The target is a TerB family tellurite resistance protein from Flavobacteriales.

Target sequence: MTAKEHLYYGFGQVIYSLSFSDGEIQEEEKRKLEELVTEIAGENNSSVIQVTHIIFQLLDKEQVFTTQEMLADGIKNMKLGDQYFTTDQKELFLRILLEVAEAFPPAVDEELEVVSEYKRAFNY

Starting antibody Fv, numbered sequentially along each chain: VH: DVQLQESGPSLVKPSQTLSLTCSVTGDSKRRQPWSWIRKFPGNRLEYMGYVSYDGNAIYNPSLKSRISITRDTSKNQYYLDLNSVTTEDTATYYCANRNGYYWGQGTLVTVSA VL: DIVLTQSPATLSVTPGNSVSLSCRASQSVYQFLHWYQQKSHESPRLLIKFAKTRVSGIPSRFSGSGSGTDFTLSINSVETEDFGMYFCQQFDLFITTFGGGTKLEIK

This is the structural model for those sequences.
């Protein structure tokens, strides 16, 4: 993967850890997630919209990572793409995390953990 | 479609505990966090805190020693307890979801002897 | 703690004219700033989320701008139902605060 691909793949892992690590997603929920991300990022931000497809790929695979390991690997991958990770994108990604957690609430306090780790890693 | 209603006493004496209930009805997401906010005379708003679905609460540090926000998910009710009140706690109290889309009507609580 | 300073405290306007309300943060809050309207005897109503995003159902005459420390709520062609209080809020899962408010009143 290129550095830019690491950034978006890693973000997909972080969102997966936040709201989707408990398993299967219905087709209606896939569409809801795509619409939400498109509204936030804008229809012309194809790279950010592609993150939803990364999440769907992760859902289709049998995961050997725990939620915490997936989060850590996601943050690591995002750091490998740091040269493409502008201040505006860091803010956009944090907003996406917050709005996804609202639309797809986690079963436990994973929201605070994921957001805290994100903020620590990217200097919020 | 989502409706919030605050209930509880309108008058509380100094040093007592102010206890309020927020009842949530309609097509609400039961897993979302619920907040308490108050408006003082003079129109100043203060965010008091919220409780998450799993029962963890985040409080305004200025209130941390006196405040408790809890929930009963079976009744879809959320509770505010504010201990050791003074006249400075006189305010209109609102419950709301954390993202601010749904608000109750507010209830005025006066603290006086 | 983050302090949000709203100015002016009171803004008098003739309906049909446009206004801008200011919110300044004591440190960067990035785009994580919301705007609320509260009319007399009503609960607050969320107008703008994340500095610039108008909430569904809010008239297009309301718009938000800014990031970092300086934020503006603009109301183009103020209508009579727009009079009331306006608050900015710094939104965070850990620390959240409101500004002191701007009263929008008829001139």
């Amino acid at each position: 993967m290129t550095a830019k691909e690491h950034l978006y793949y890693g973000f997909g892992q972080v969102i997966y850890s936040l709201s989707f690590s408990d398993g299967e997603i219905q087709e209606e929920e896939k569409r809801k997630l795509e619409e939400l991300v498109t509204e936030i990022a804008g229809e012309n931000n194809s790279s950010v919209i592609q993150v939803t497809h990364i999440i769907f790929q992760l859902l289709d695979k049998e995961q050997v990572f725990t939620t915490q390991e997936m989060l850590a690997d996601g943050i690591k991958n995002m750091k490998l793409g740091d040269q493409y990770f502008t201040t505006d994108q860091k803010e956009l990604f944090l907003r996406i995390l917050l709005e996804v957690a609202e639309a797809f609430p986690p079963a436990v306090d994973e929201e605070l953990e994921v957001v805290s780790e994100y903020k620590r890693a990217f200097n919020y | 479609d989502v409706q919030l209603q605050e209930s509880g006493p309108s008058l509380v004496k100094p040093s007592q505990t102010l206890s309020l209930t927020c009842s949530v009805t309609g097509d609400s997401k039961r897993r979302q966090p619920w907040s308490w906010i108050r408006k003082f005379p003079g129109n100043r708003l203060e965010y008091m805190g919220y409780v998450s679905y799993d029962g963890n609460a985040i409080y305004n540090p200025s209130l941390k020693s006196r405040i408790s926000i809890t929930r009963d998910t079976s009744k879809n009710q959320y509770y505010l307890d504010l201990n050791s009140v003074t006249t400075e706690d006189t305010a209109t109290y609102y419950c709301a979801n954390r993202n601010g889309y749904y608000w109750g009507q507010g209830t005025l609580v006066t603290v006086s002897a | 703690d983050i302090v949000l300073t709203q100015s002016p405290a009171t803004l008098s306007v003739t309906p049909g004219n446009s206004v801008s309300l200011s919110c300044r943060a004591s440190q960067s809050v990035y785009q994580f700033l919301h705007w609320y309207q509260q009319k007399s005897h009503e609960s607050p109503r969320l107008l703008i989320k994340f500095a610039k995003t108008r909430v569904s159902g809010i008239p297009s005459r309301f718009s938000g701008s800014g990031s970092g420390t300086d934020f503006t709520l603009s109301i183009n062609s103020v209508e009579t139902e727009d009079f009331g209080m306006y608050f900015c809020q710094q939104f965070d899962l850990f620390i959240t605060t409101f500004g002191g408010g701007t009263k929008l009143e008829i001139k």

All structures and binding effects here are inferred by computation rather than measured.

The first candidate pairs heavy-chain Y101->R with light-chain F50->E. Predicted affinity is severely compromised, and no reliable pose emerges. Heavy-chain Y101 has no lasting target contact, but light-chain F50 lies against target R95 and E99, where glutamate would remove the ring and could repel E99. The starting sequence remains the working design.

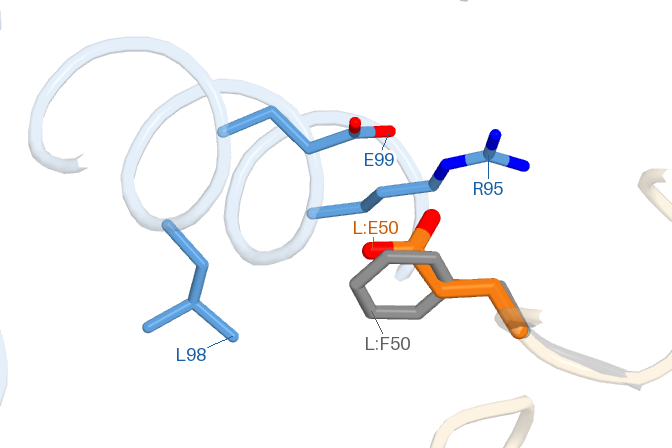
Light-chain F50->E overlaid on the earlier pose near target R95, L98 and E99, with the old side chain gray, the new one orange and the target blue. The close-ups each come from a single predicted structure, whose polar contacts are dashed; the text follows the consensus of the predictions, so the two can differ.

The light-chain F32->Y and F91->L variant's modelled binding falls far short of the working design's. Light-chain F32 rests on target L94 and R95, while light-chain F91 grazes target L98. An added hydroxyl might crowd the first site, but the variant has no dependable pose to check. Neither mutation is kept.

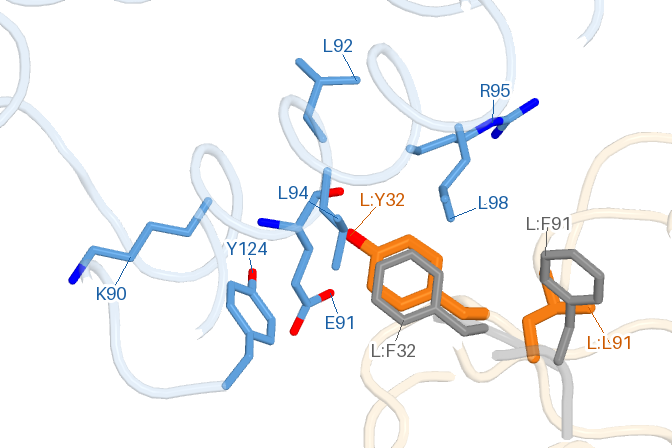
Light-chain F32->Y and F91->L overlaid on the earlier pose near target L94, R95 and L98.

With heavy-chain D54->R and light-chain Y30->F included, the binder is expected to underperform the working design badly. Heavy-chain D54 sits near the like-charged target D109, so arginine looks reasonable, and phenylalanine retains the ring that meets target E91 and Y124. Yet the pose becomes uncertain, which these contacts do not explain. Both are dropped.

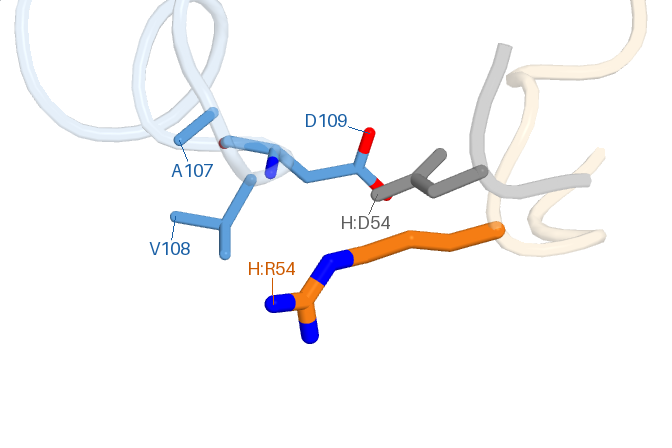
Heavy-chain D54->R beside target A107, V108 and D109.

The light-chain Q31->N and F32->T variant's predicted affinity increases greatly. The shorter amide of light-chain N31 keeps the contact with target E91 and adds a hydrogen bond to its backbone. Light-chain T32 still meets target L94 but leaves R95. Elsewhere, light-chain T53 settles against target R95, S67 hydrogen-bonds to target E91, and F91 reaches target E102. Together, the smaller side chains may let CDR-L1 sit closer to this helix. This becomes the working design.

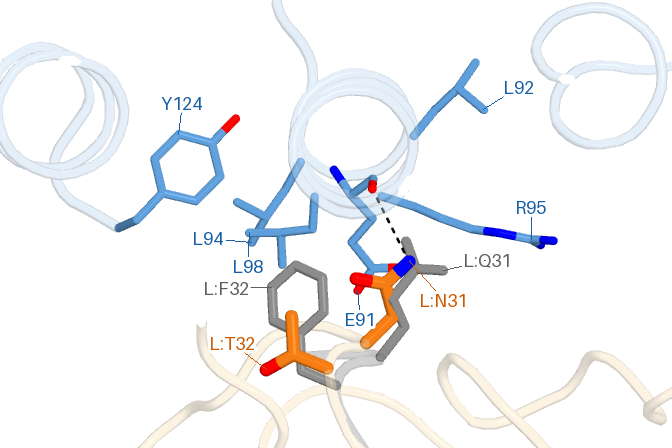
Light-chain Q31->N and F32->T near target E91, L94 and R95.

With heavy-chain S52->R and light-chain F50->V in place, predicted binding falls steeply and the pose is unresolved. Arginine may be too large where serine touches target V108, and valine probably cannot span target R95, L98 and E99 as the ring does. The pair is discarded.

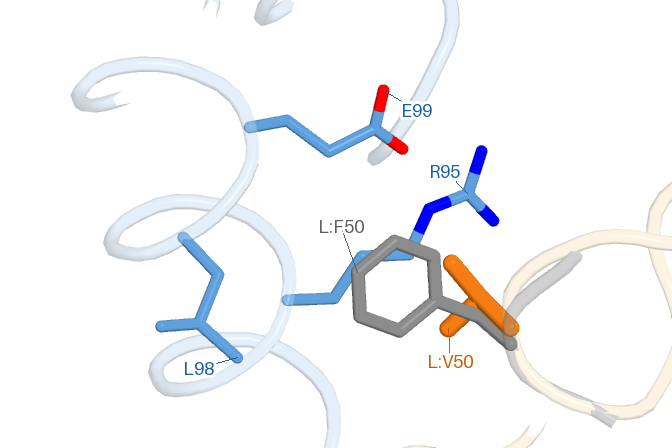
Light-chain F50->V overlaid on the earlier pose near target R95, L98 and E99.

Consider light-chain F91->Y and L93->P, both in CDR-L3. Relative to the working design, computed affinity is raised. The tyrosine stays on target L98 and hydrogen-bonds to target E102. The proline retains target L98 and V115, adds E111 and may stiffen the loop. Heavy-chain Y53 gains target P106, D54 bonds to the target V108 backbone, and N56 trades its bond to target D109 for contact with V108. Light-chain Y30 leaves target E91. Both mutations join the working design.

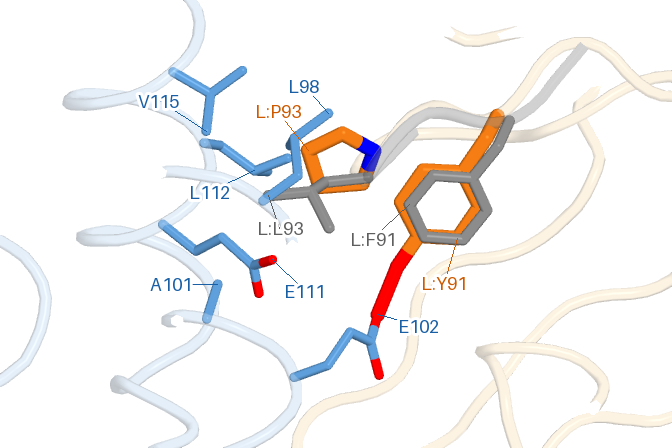
Light-chain F91->Y and L93->P among target L98, E102, E111 and V115.

For heavy-chain R31->K with light-chain Y30->G, predicted affinity is compromised. The lysine only brushes target P105, which the arginine rests against. Glycine gives up a ring covering target L94, K119 and Y124 and merely skims E91 and Y124. Lost packing is a plausible cause, and the working design stands.

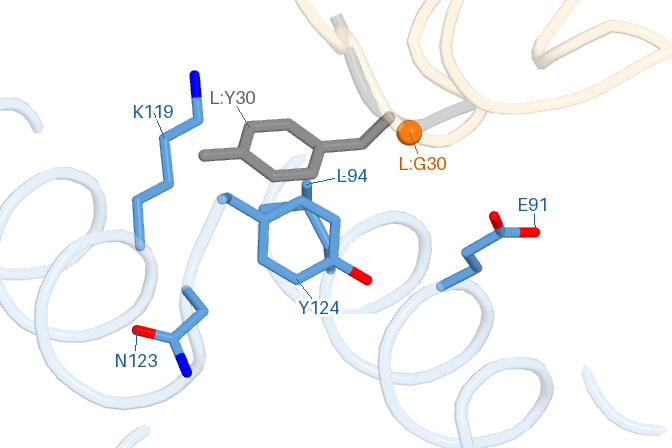
Light-chain Y30->G near target E91, L94, K119 and Y124.

The light-chain N31->D and P93->Q variant is predicted to trail the working design by a wide margin, with no trustworthy pose. Aspartate would put a negative charge beside target E91 and remove the amide's hydrogen-bond donor. Glutamine would bring a flexible polar group against target L98 and V115. Either could be responsible, and neither is retained.

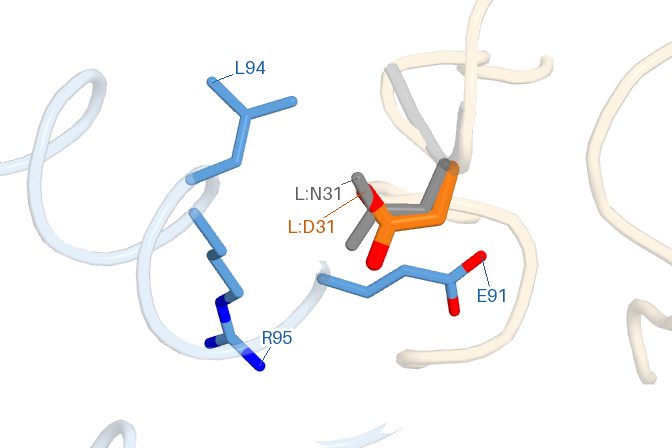
Light-chain N31->D overlaid on the earlier pose near target E91, L94 and R95.

When light-chain Y30->W and N31->R are included, the binder is expected to do much worse than the working design. The tryptophan meets target E91 in place of L94, K119 and Y124. The arginine loses the backbone bond to target E91 and approaches the positive R95, while light-chain T53 stops packing there. The larger pair appears to shift the interface and is set aside.

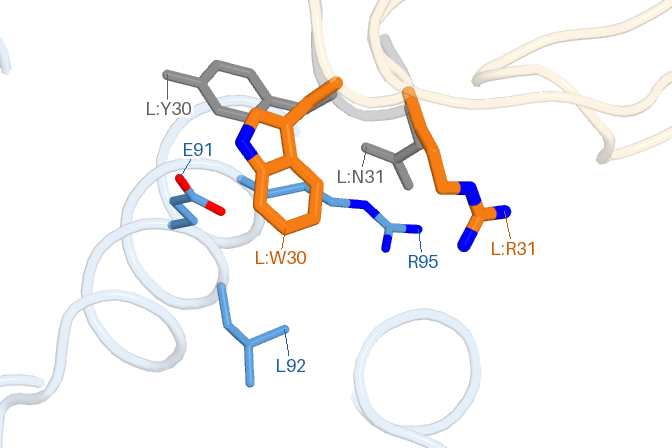
Light-chain Y30->W and N31->R near target E91, L92 and R95, with the old binder overlaid on the new pose.

The heavy-chain R30->Q and R98->I variant's computed affinity decreases sharply, and its placement is uncertain. Glutamine would ease a like-charge approach to target K32, but isoleucine cannot replace the salt bridges from heavy-chain R98 to target E102 and E111. Their loss is the likelier cause. The working design keeps both arginines.

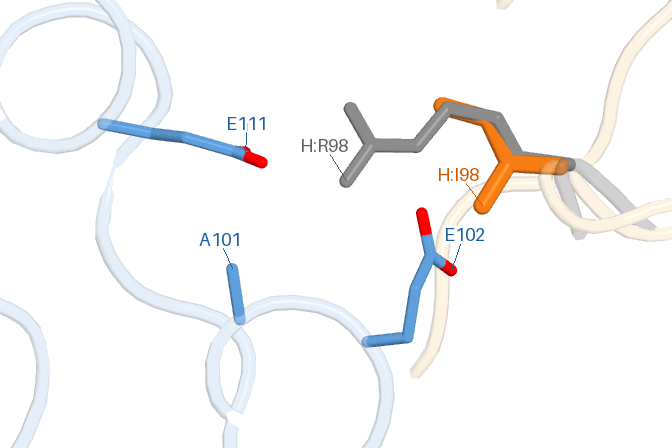
Heavy-chain R98->I overlaid on the earlier pose near target A101, E102 and E111.

With heavy-chain N56->Y and light-chain N31->R in place, modelled binding drops heavily and no convincing pose forms. Both replace a compact amide with something bulky, the first at target V108 and the second at target E91. Crowding is possible at either site, and neither mutation carries forward.

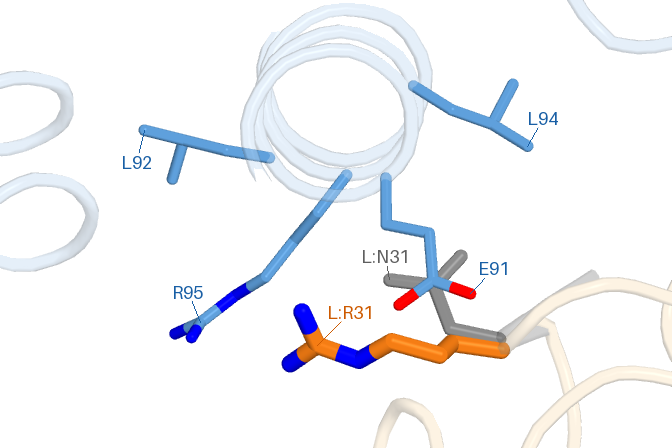
Light-chain N31->R overlaid on the earlier pose near target E91, L94 and R95.

Next come heavy-chain K29->N and I58->V. Relative to the working design, predicted affinity is higher. The lysine has no persistent contact, whereas the asparagine lightly touches target E102, A103 and P105. The valine loosens the contact with target V108 and grazes L112, and light-chain Y30 loses target K119. These small changes do not explain the gain. This candidate becomes the working design.

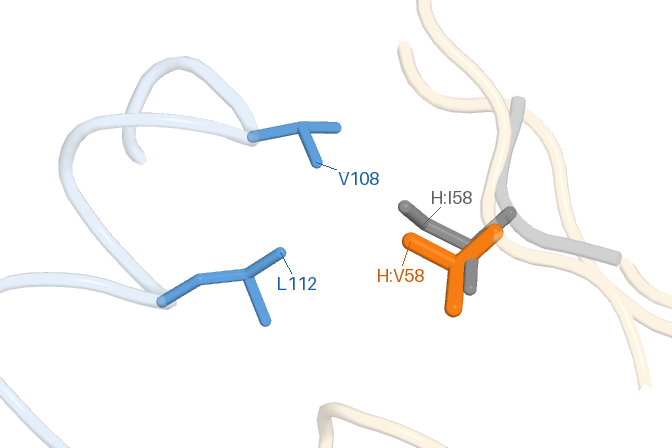
Heavy-chain I58->V beside target V108 and L112.

For light-chain N31->R with F94->Y, expected affinity is strongly compromised. The arginine forms a salt bridge with target E91 but loses the bond to its backbone. The tyrosine keeps target L112 and S116 and bonds to the L112 backbone, while heavy-chain R31 gains a bond to the target P105 backbone. Despite these additions, the pair is dropped. Light-chain N31->R is never tested alone, but its three poor showings suggest that a short amide suits this site better.

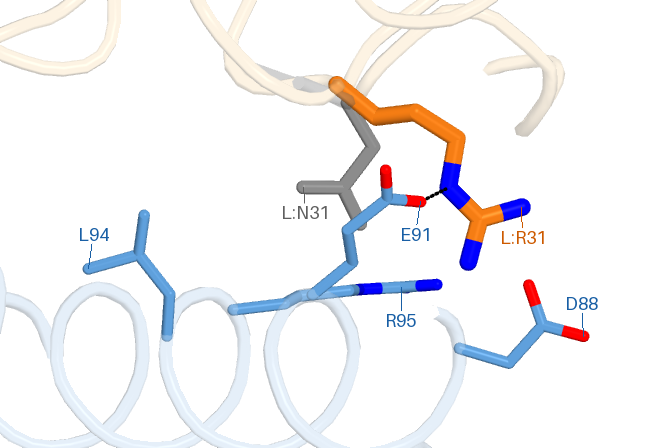
Light-chain N31->R near target D88, E91, L94 and R95.

The heavy-chain R31->K and light-chain T53->V variant's predicted binding roughly parallels the working design's. Lysine maintains the contact with target P105. Valine, similar in shape to threonine, still lies against target R95, so the lost hydrogen bond seems dispensable. The result also points to light-chain Y30->G as the costlier half of the earlier R31->K pairing. The working design is unchanged.

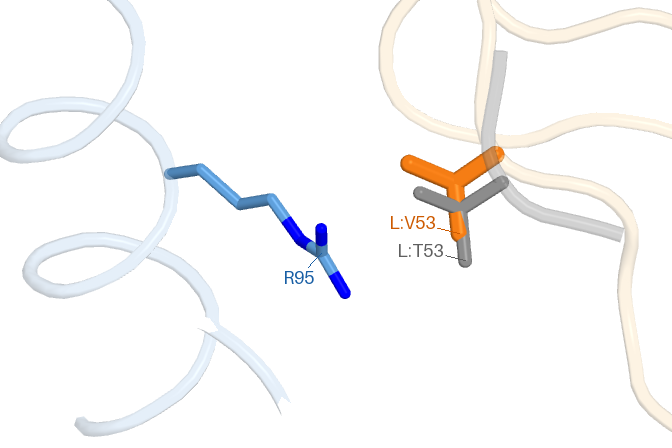
Light-chain T53->V beside target R95.

With heavy-chain Y50->P and S52->A included, the binder is expected to track the working design closely. Both original residues are marginal, the tyrosine skimming target V108, E111 and L112 and the serine P106 and V108. Proline makes no stable contact, and alanine still brushes target V108. Nearby contacts rearrange, with light-chain F94 gaining target E111 and losing S116. The pair is not adopted.

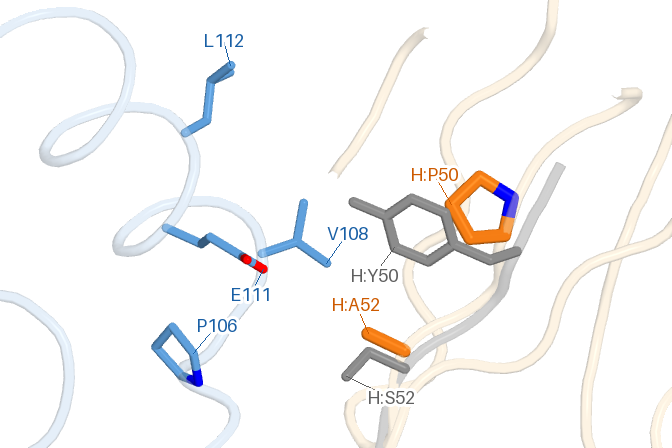
Heavy-chain Y50->P and S52->A near target P106, V108, E111 and L112.

The light-chain Y30->T and F50->Y variant's modelled affinity decreases. Threonine touches target L94 and Y124 but lacks the tyrosine's bond to the target N123 backbone, and light-chain N31 loses its backbone bond to target E91. The new light-chain Y50 preserves contact with target R95, L98 and E99, so a less well anchored CDR-L1 is the likelier explanation. Both mutations are left out.

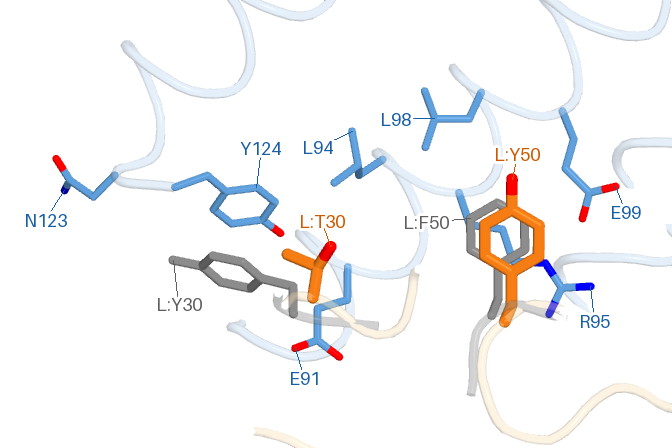
Light-chain Y30->T and F50->Y near target E91, R95, L98, N123 and Y124.

With heavy-chain R31->N and light-chain Y91->L in place, predicted binding stays about level. Asparagine still rests on target P105. Leucine loses the bond to target E102 and only grazes L98 and K119. Light-chain D92 also loses its salt bridge to target K119, and P93 leaves target L98 and E111. The contacts do not explain why this costs so little. The working design stays.

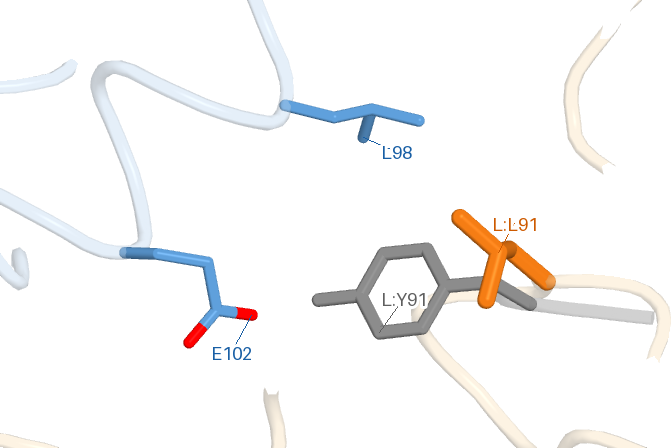
Light-chain Y91->L near target L98 and E102.

The best design overall carries heavy-chain K29->N and I58->V with light-chain Q31->N, F32->T, F91->Y and L93->P. It is predicted to bind far better than the start, with a confidently modelled interface.

Final sequence: VH: DVQLQESGPSLVKPSQTLSLTCSVTGDSNRRQPWSWIRKFPGNRLEYMGYVSYDGNAVYNPSLKSRISITRDTSKNQYYLDLNSVTTEDTATYYCANRNGYYWGQGTLVTVSA VL: DIVLTQSPATLSVTPGNSVSLSCRASQSVYNTLHWYQQKSHESPRLLIKFAKTRVSGIPSRFSGSGSGTDFTLSINSVETEDFGMYFCQQYDPFITTFGGGTKLEIK

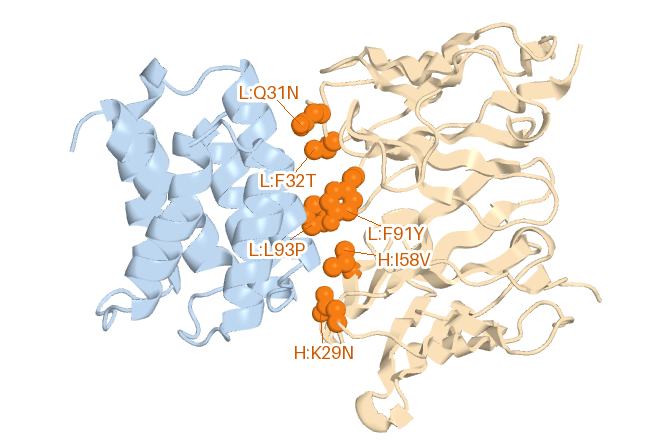
The final complex, with the target pale blue, the binder pale orange and side chains that differ from the start as orange spheres.

For this target, the predictions favor nonpolar cover for its helical L94, L98, L112 and V115, with polar partners for the surrounding charges. On the light chain, that means a compact N31 and T32 at target E91 and L94, and an aromatic residue at position 50 across target R95, L98 and E99. Light-chain Y30 reaches target N123 and Y124, while Y91, P93 and F94 cover the stretch from target L98 to S116.

On the heavy chain, the predictions favor a positive R98 between target E102 and E111, with Y53, D54 and N56 along the target's P106 to V108 loop. Heavy-chain positions 31, 50 and 52 and light-chain positions 53 and 91 appear more tolerant.

Candidates fare worse in the predictions when they place a charge at light-chain 31, replace light-chain Y30, remove the ring at light-chain 50, lose heavy-chain R98 or put bulky residues at heavy-chain 52, 54 or 56. Because all mutations come in pairs, these preferences for individual positions remain inferences.